A histidine sits on a strand of the target, just before the chain turns into a proline, glutamine and glycine loop. Its ring can donate a hydrogen bond, accept one or lie against another side chain. It belongs to a bacterial auxin-binding protein, possibly just one domain of it, against which a script tried swaps in a 115-residue nanobody. Nothing here was measured: the structures were computed, and every statement about binding was inferred from them.

The target: MRTLRTALAAVTSGALLTGCMLFARPPKDLDYSRTRASEGGRYRATIHPQGDTIPQGKLQRWTLHVETAAGAPVDSAAITVDVGMPQHGHGLPTKPRVTRALGHGDYLVEGMKFNMGGWWVVTFRVHADAGTDSVVFNLKL

The starting nanobody: QVQLQESGGGLVQAGGSLRLSCAVSGITVSSSIMYWYRQAPGKQRELVAIISRGGKPFYADSAKGRFTISRDNTKNTVYLQMDNLKPEDTAVYYCNAERRGSDYWGQGTQVTVSS

The two are predicted to dock like this:
Amino acid sequence: MRTLRTALAAVTSGALLTGCMLFARPPKDLDYSRTRASEGGRYRATIHPQGDTIPQGKLQRWTLHVETAAGAPVDSAAITVDVGMPQHGHGLPTKPRVTRALGHGDYLVEGMKFNMGGWWVVTFRVHADAGTDSVVFNLKL
Amino acid sequence: QVQLQESGGGLVQAGGSLRLSCAVSGITVSSSIMYWYRQAPGKQRELVAIISRGGKPFYADSAKGRFTISRDNTKNTVYLQMDNLKPEDTAVYYCNAERRGSDYWGQGTQVTVSS
């Protein structure tokens, strides 16, 4: 196998440059799908960013569509949003929120802003009749 | 093919009214979230109004109390009634449809409000 991981003990002397390169790259097998099941399987959610691309450095509107696992729209959810970059710790989140329930499982998400390129994670914590669960989306900007 | 075609723009004096139309083909407006956006020269495109799949309207603060979004499902058309127009309402107005994660835009219609 490879010996690059044993270099962590020598990181202080020479591996700093290598560590920075490895730190800057997202995991290779991330799922970037815009429709995903929640982690506990209670919900299936779809994000729709504004436009064809996600602009860097601009506030933008998204919609979130939430269904139960059986495909029924979820209209009365309390939803919180967390946005961060896992490879930068937790120091760079914006504070977006669901601002309107539009009906038919649709929610308006405002305050989305991505102030640098790289791997972002957007987590929606959904609390509704089927229980509490989280849906996690990966972005590469 | 999905097509959105805006009409009804033009030149109007401050305090006047215009009604914009967005004729939609290829998708059903009642199964879509329908939006009006506008873009003034040198500015970013901004939300004006939403009509949900269930027909419920929502408005940006700048439009609240002056603009009314509506739709006619039999004509597959969305409207924006704009009353008490101000010079700052001058922009290209865009119809936008969102259905099942897909996003469709019209070409826009110019609204110019003179003082």

Residues are numbered sequentially along each chain, without an antibody scheme. In the starting model, the nanobody's CDR3 met that histidine, His48. Its CDR1 and framework reached the target's Arg61, while CDR2 lay along the target's Arg100, Leu102, His104 and Asp106. Each round began from the current lead and was judged against it.

Round 1 tried Ile33→Met in CDR1, where the isoleucine rested against the target's Asp106. Predicted affinity rose. The methionine touched the target's Thr63 as well as Asp106, and the whole nanobody shifted. Its Tyr35 and Tyr37 left Arg61 for His48, with Tyr35 forming a hydrogen bond there. The longer, unbranched side chain may have allowed a better seating, though its own contacts could not be separated from that move. Met33 was carried forward.

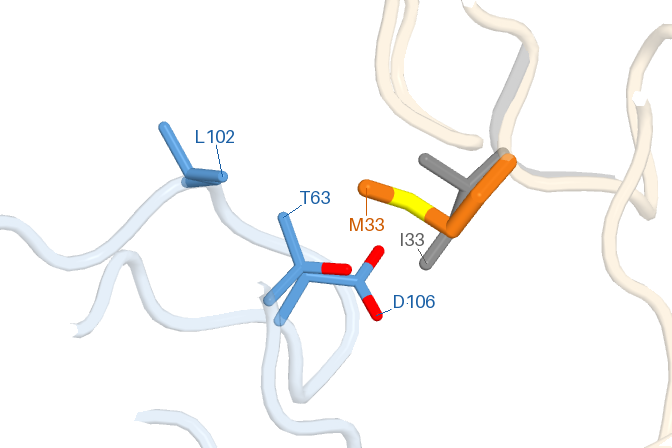
Ile33→Met near the target's Thr63, Leu102 and Asp106, with the old binder laid onto the new pose, the old side chain gray, the new one orange and target residues blue. The close-ups each come from a single predicted structure, whose polar contacts are dashed; the text goes by what most predictions agree on, which may be fewer bonds.

In round 2 the swap was Gly54→Ser, at a CDR2 position that only grazed the target's His104. Predicted affinity was essentially unchanged. The serine hydrogen-bonded to the backbone of the target's Leu102 and leaned on Gly103, but an exposed hydrogen bond may do little more than replace one to water. The current lead kept its glycine.

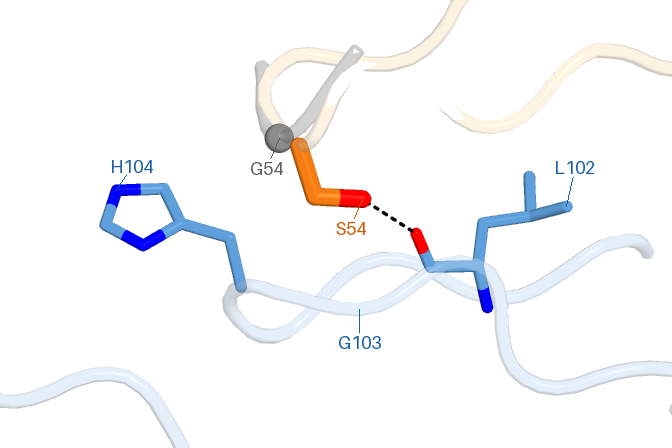
Gly54→Ser beside the target's Leu102, Gly103 and His104.

Round 3 combined Arg53→Gln and Gly54→Leu in CDR2. The arginine had a salt bridge to the target's Asp106 and both touched and hydrogen-bonded to His65, while the glycine brushed His104. This variant was a far poorer predicted binder, and the model could not place it reliably. Losing the charge or crowding the loop with leucine could each have been responsible. Neither swap was kept.

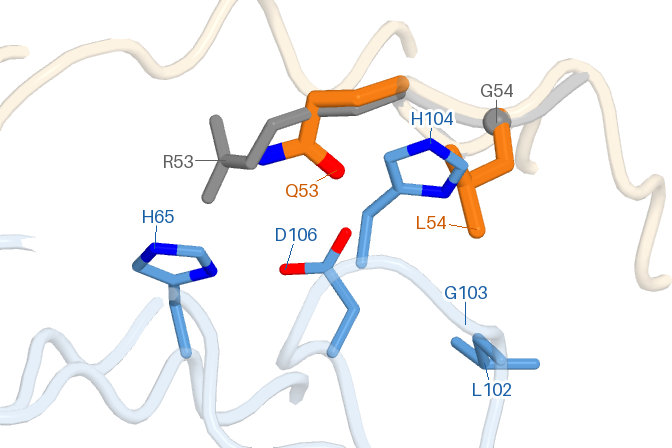
Arg53→Gln and Gly54→Leu laid onto the earlier pose, with the target's His65, His104 and Asp106.

Glu98→Asp came in round 4, shortening a CDR3 side chain that lay against the target's His48. Predicted affinity fell. The aspartate still touched His48, and the nanobody's Asp103 even picked up a salt bridge to the target's Arg34, so the contacts did not explain the drop. Glu98 stayed.

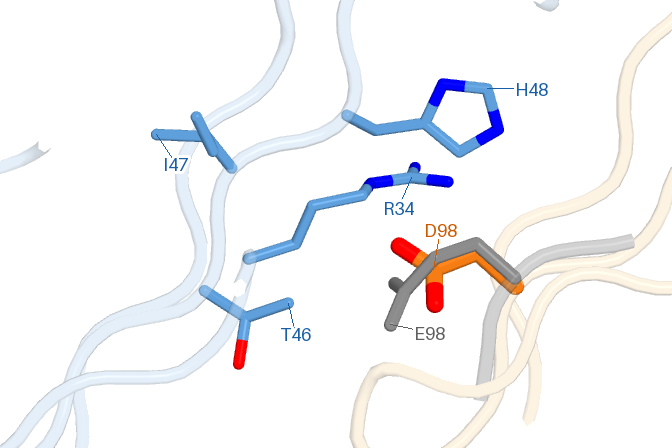
Glu98→Asp with the target's Arg34, Thr46, Ile47 and His48.

Round 5 made the swap Asn96→Lys in CDR3, where the asparagine hydrogen-bonded to the target's His48. Predicted affinity was much lower, and no dependable binding arrangement emerged. A long, charged lysine probably fitted badly in a space that suited a compact, neutral amide. The swap was dropped.

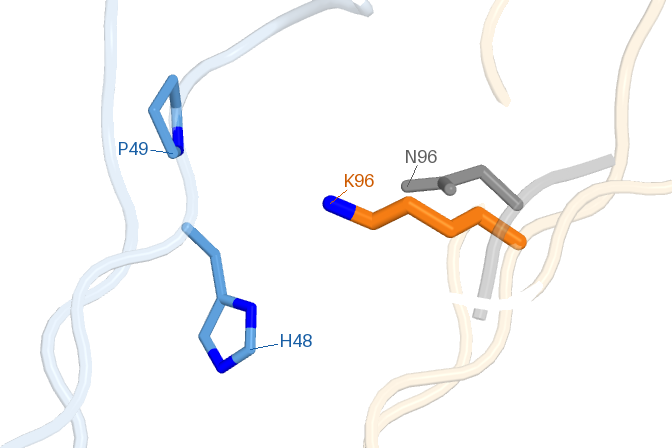
Asn96→Lys next to the target's His48 and Pro49.

Round 6 paired Tyr35→Leu in CDR1 with Ser52→Ile in CDR2. The tyrosine pressed against the target's His48 and Thr63 and hydrogen-bonded to both, while the serine bonded to the backbone of Leu102. Predicted affinity fell steeply, leaving the position of the nanobody uncertain. Both replacements removed a hydroxyl and changed the shape of the side chain, so the loss could not be assigned to either. The current lead stood.

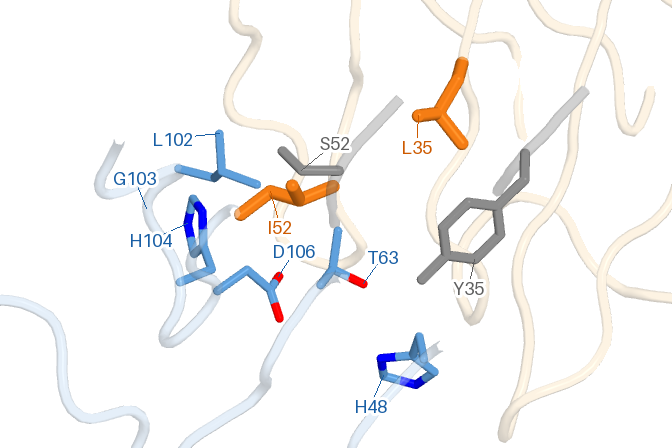
Tyr35→Leu and Ser52→Ile with the target's His48, Thr63 and Leu102.

For round 7, the swap was Pro57→Thr, at a CDR2 residue with no consistent contact with the target. The result was a better predicted binder. The backbone of Thr57 hydrogen-bonded to the target's Arg100, while the nanobody's Lys56 lost its bond to the backbone of Ala101. Proline restricts the chain and lacks a backbone NH, so removing it may have let this stretch settle more comfortably. This variant became the current lead.

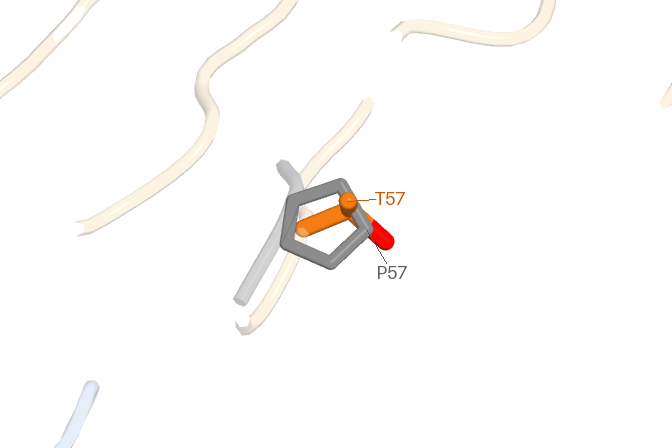
Pro57→Thr, with no target residue near enough to be drawn.

Round 8 tested Asn96→His, again replacing the amide that bonded to the target's His48. Predicted affinity fell sharply. The new histidine kept that hydrogen bond and added contact with His48, but the framework lost ground: Tyr37 came away from His48, Leu47 from the target's Arg61, and the backbone of Arg45 from the target's Gln50. The larger side chain probably disturbed the surrounding fit, as lysine may have done. Asn96 was retained.

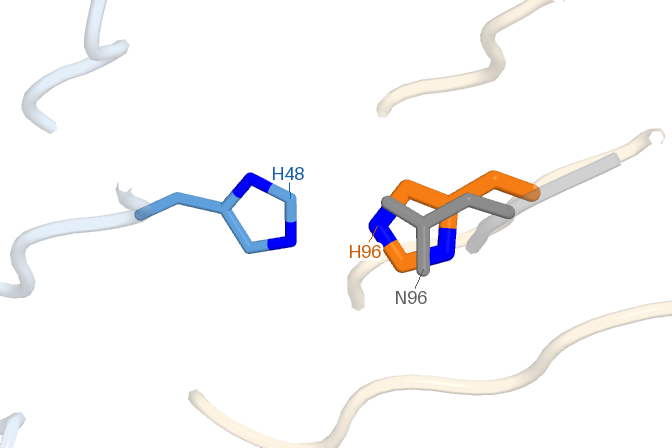
Asn96→His beside the target's His48.

In round 9, Tyr35→Arg replaced the CDR1 ring that lay against the target's His48 and Thr63 and hydrogen-bonded to them. The variant was a much poorer predicted binder, with no trustworthy placement on the target. Arginine can donate hydrogen bonds, but it likely could not reproduce the rigid aromatic surface, and it brought a positive charge close to the target's Arg61. It was discarded.

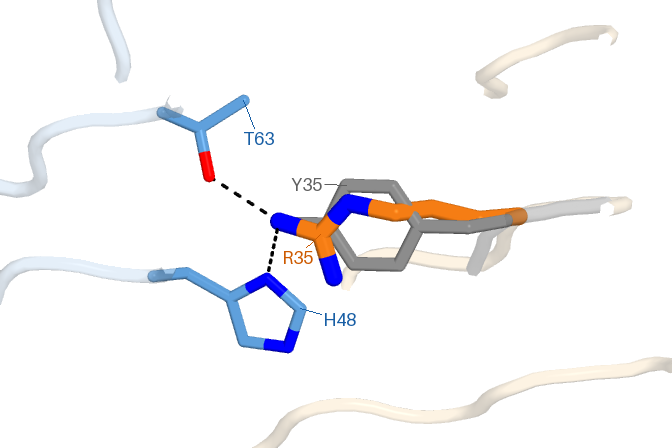
Tyr35→Arg with the target's His48 and Thr63.

Round 10 brought Gly54→Ser together with Thr57→Ile. The glycine made only glancing contact with the target's His104, and the threonine's backbone bonded to Arg100. Predicted affinity was higher. Ser54 again bonded to the backbone of the target's Leu102 and touched Gly103, and the nanobody's Arg53 now lay against His104. Ile57 merely skimmed Arg100, so the hydrogen bond there appeared dispensable. Serine had made no difference in an earlier background and isoleucine was never tried alone, which left the credit with the pair. Both were carried forward.

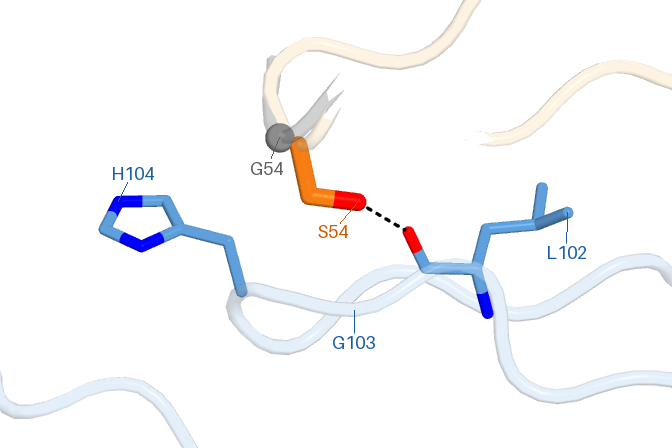
Gly54→Ser alongside the target's Leu102, Gly103 and His104.

Lys56→Arg followed in round 11, at a CDR2 position resting on the target's Leu102. Predicted affinity held about level. The arginine kept that contact and added a hydrogen bond to the backbone of the target's Ala101. Either long, basic side chain seemed able to cover the leucine, and the current lead kept Lys56.

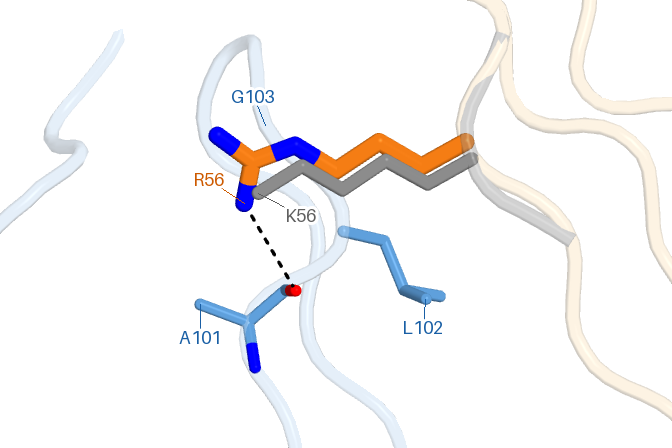
Lys56→Arg with the target's Ala101, Leu102 and Gly103.

Round 12 tried Tyr35→Phe. In the current lead, this tyrosine touched the target's His48 and Thr63 and hydrogen-bonded to Thr63. Predicted affinity was lower. Phenylalanine preserved the ring contacts but could not make the hydrogen bond, and the nanobody's Tyr37 slipped off His48. Since this loss was milder than with arginine, the ring probably did much of the work, with the hydroxyl adding to it. Tyr35 remained.

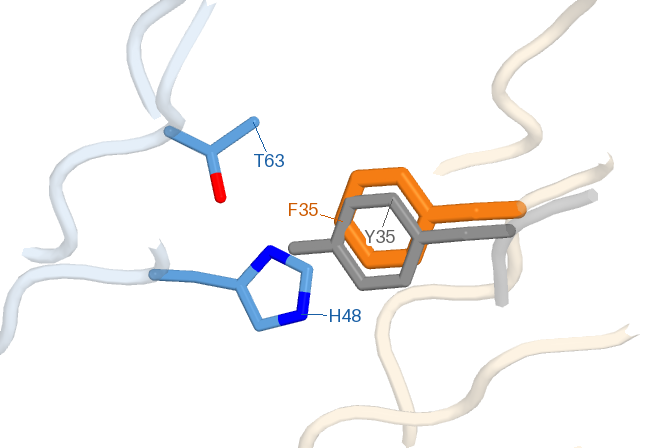
Tyr35→Phe against the target's His48 and Thr63.

Round 13 joined Ser52→His in CDR2 with Asp103→Gln in CDR3. The serine bonded to the backbone of the target's Leu102, and the aspartate to His48. Predicted affinity fell a long way, and the model found no convincing complex. A bulky ring at position 52 or the missing carboxylate at position 103 might explain it, but this round could not tell them apart. Both were rejected.

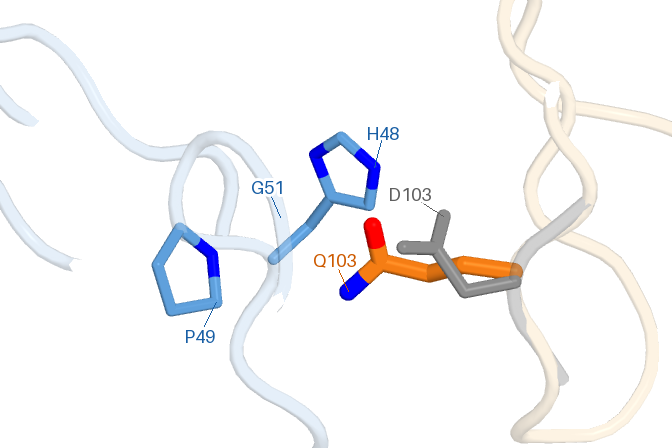
Asp103→Gln laid onto the earlier pose, near the target's His48, Pro49 and Gly51.

In round 14, Phe58→Gly removed a CDR2 ring that sat against the target's Arg61 and Leu108. That made a far poorer predicted binder, whose orientation could not be pinned down. Glycine presumably left the leucine and the flank of the arginine uncovered, and it may also have loosened the nanobody's backbone. Phe58 was kept.

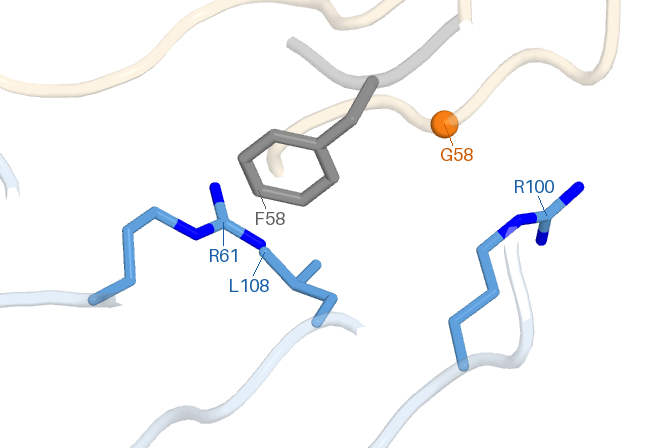
Phe58→Gly with the target's Arg61, Arg100 and Leu108.

Round 15 tested Arg53→Asn, where the arginine lay along the target's His104 and formed a salt bridge with Asp106. Predicted affinity was far lower, and the modelled complex was unreliable. Asparagine has neither the reach nor the charge to replace that bridge, and the lost charge may also have contributed to the result with glutamine. The current lead was unchanged.

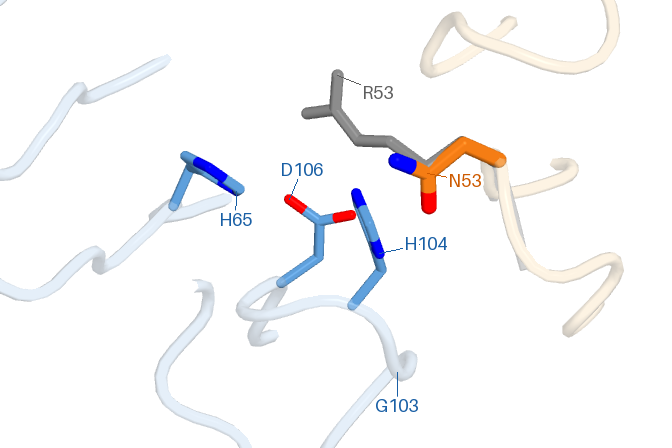
Arg53→Asn laid onto the earlier pose, with the target's His65, His104 and Asp106.

Ser52→Asp was the swap in round 16, replacing the hydroxyl that bonded to the backbone of the target's Leu102. Predicted affinity fell heavily, with no credible docking. Like the isoleucine and histidine tried in pairs, aspartate is larger than serine and lacks its hydroxyl, and its charge could be unwelcome near backbone carbonyls. Ser52 stayed.

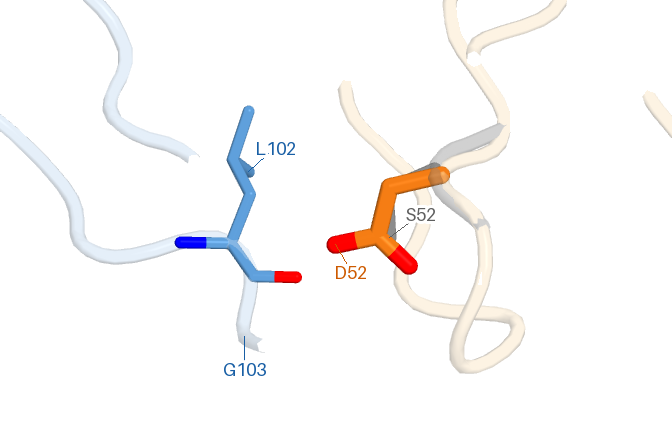
Ser52→Asp laid onto the earlier pose, beside the target's Leu102 and Gly103.

The best design overall came from round 10 and differed from the start by Ile33→Met, Gly54→Ser and Pro57→Ile. It was a far better predicted binder than the starting nanobody, and its interface was modelled with confidence.

Its sequence: QVQLQESGGGLVQAGGSLRLSCAVSGITVSSSMMYWYRQAPGKQRELVAIISRSGKIFYADSAKGRFTISRDNTKNTVYLQMDNLKPEDTAVYYCNAERRGSDYWGQGTQVTVSS

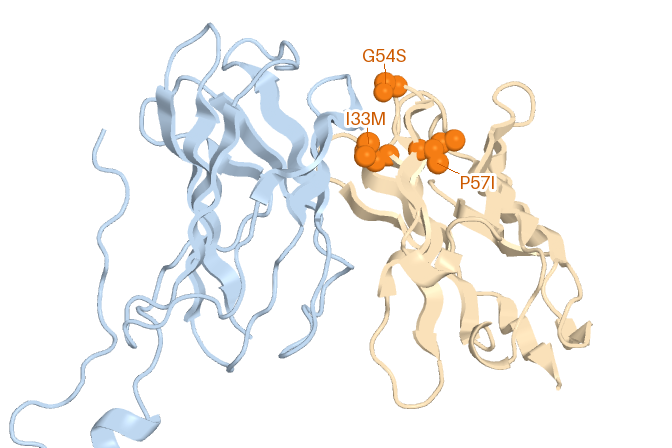
The whole final complex, with the target pale blue, the nanobody pale orange and side chains that differ from the start shown as orange spheres.

Around the target's His48 and Thr63, the predictions favored a close fit of rings and polar groups. The nanobody's position 35 did best with tyrosine, position 96 with a compact asparagine, and position 98 with glutamate over aspartate. Its Tyr37 and Asp103 also met His48, though neither was tested alone, and a flexible methionine at position 33 spanned the target's Thr63 and Asp106.

Along the target's stretch from Leu102 to Leu108, they favored a small hydroxyl at nanobody position 52 for the Leu102 backbone, a long positive side chain at 53 for Asp106, and an aromatic ring at 58 for Leu108 and Arg61. Serine at 54 with isoleucine at 57 was the preferred pairing, and position 56 accepted lysine or arginine. The predictions argued against keeping proline at 57, enlarging 52 or 96, neutralizing 53, or stripping the rings from 35 and 58. An extra hydrogen bond alone was a poor guide to predicted affinity, and the favored side chains were those that fitted without costing their neighbors' hold on His48.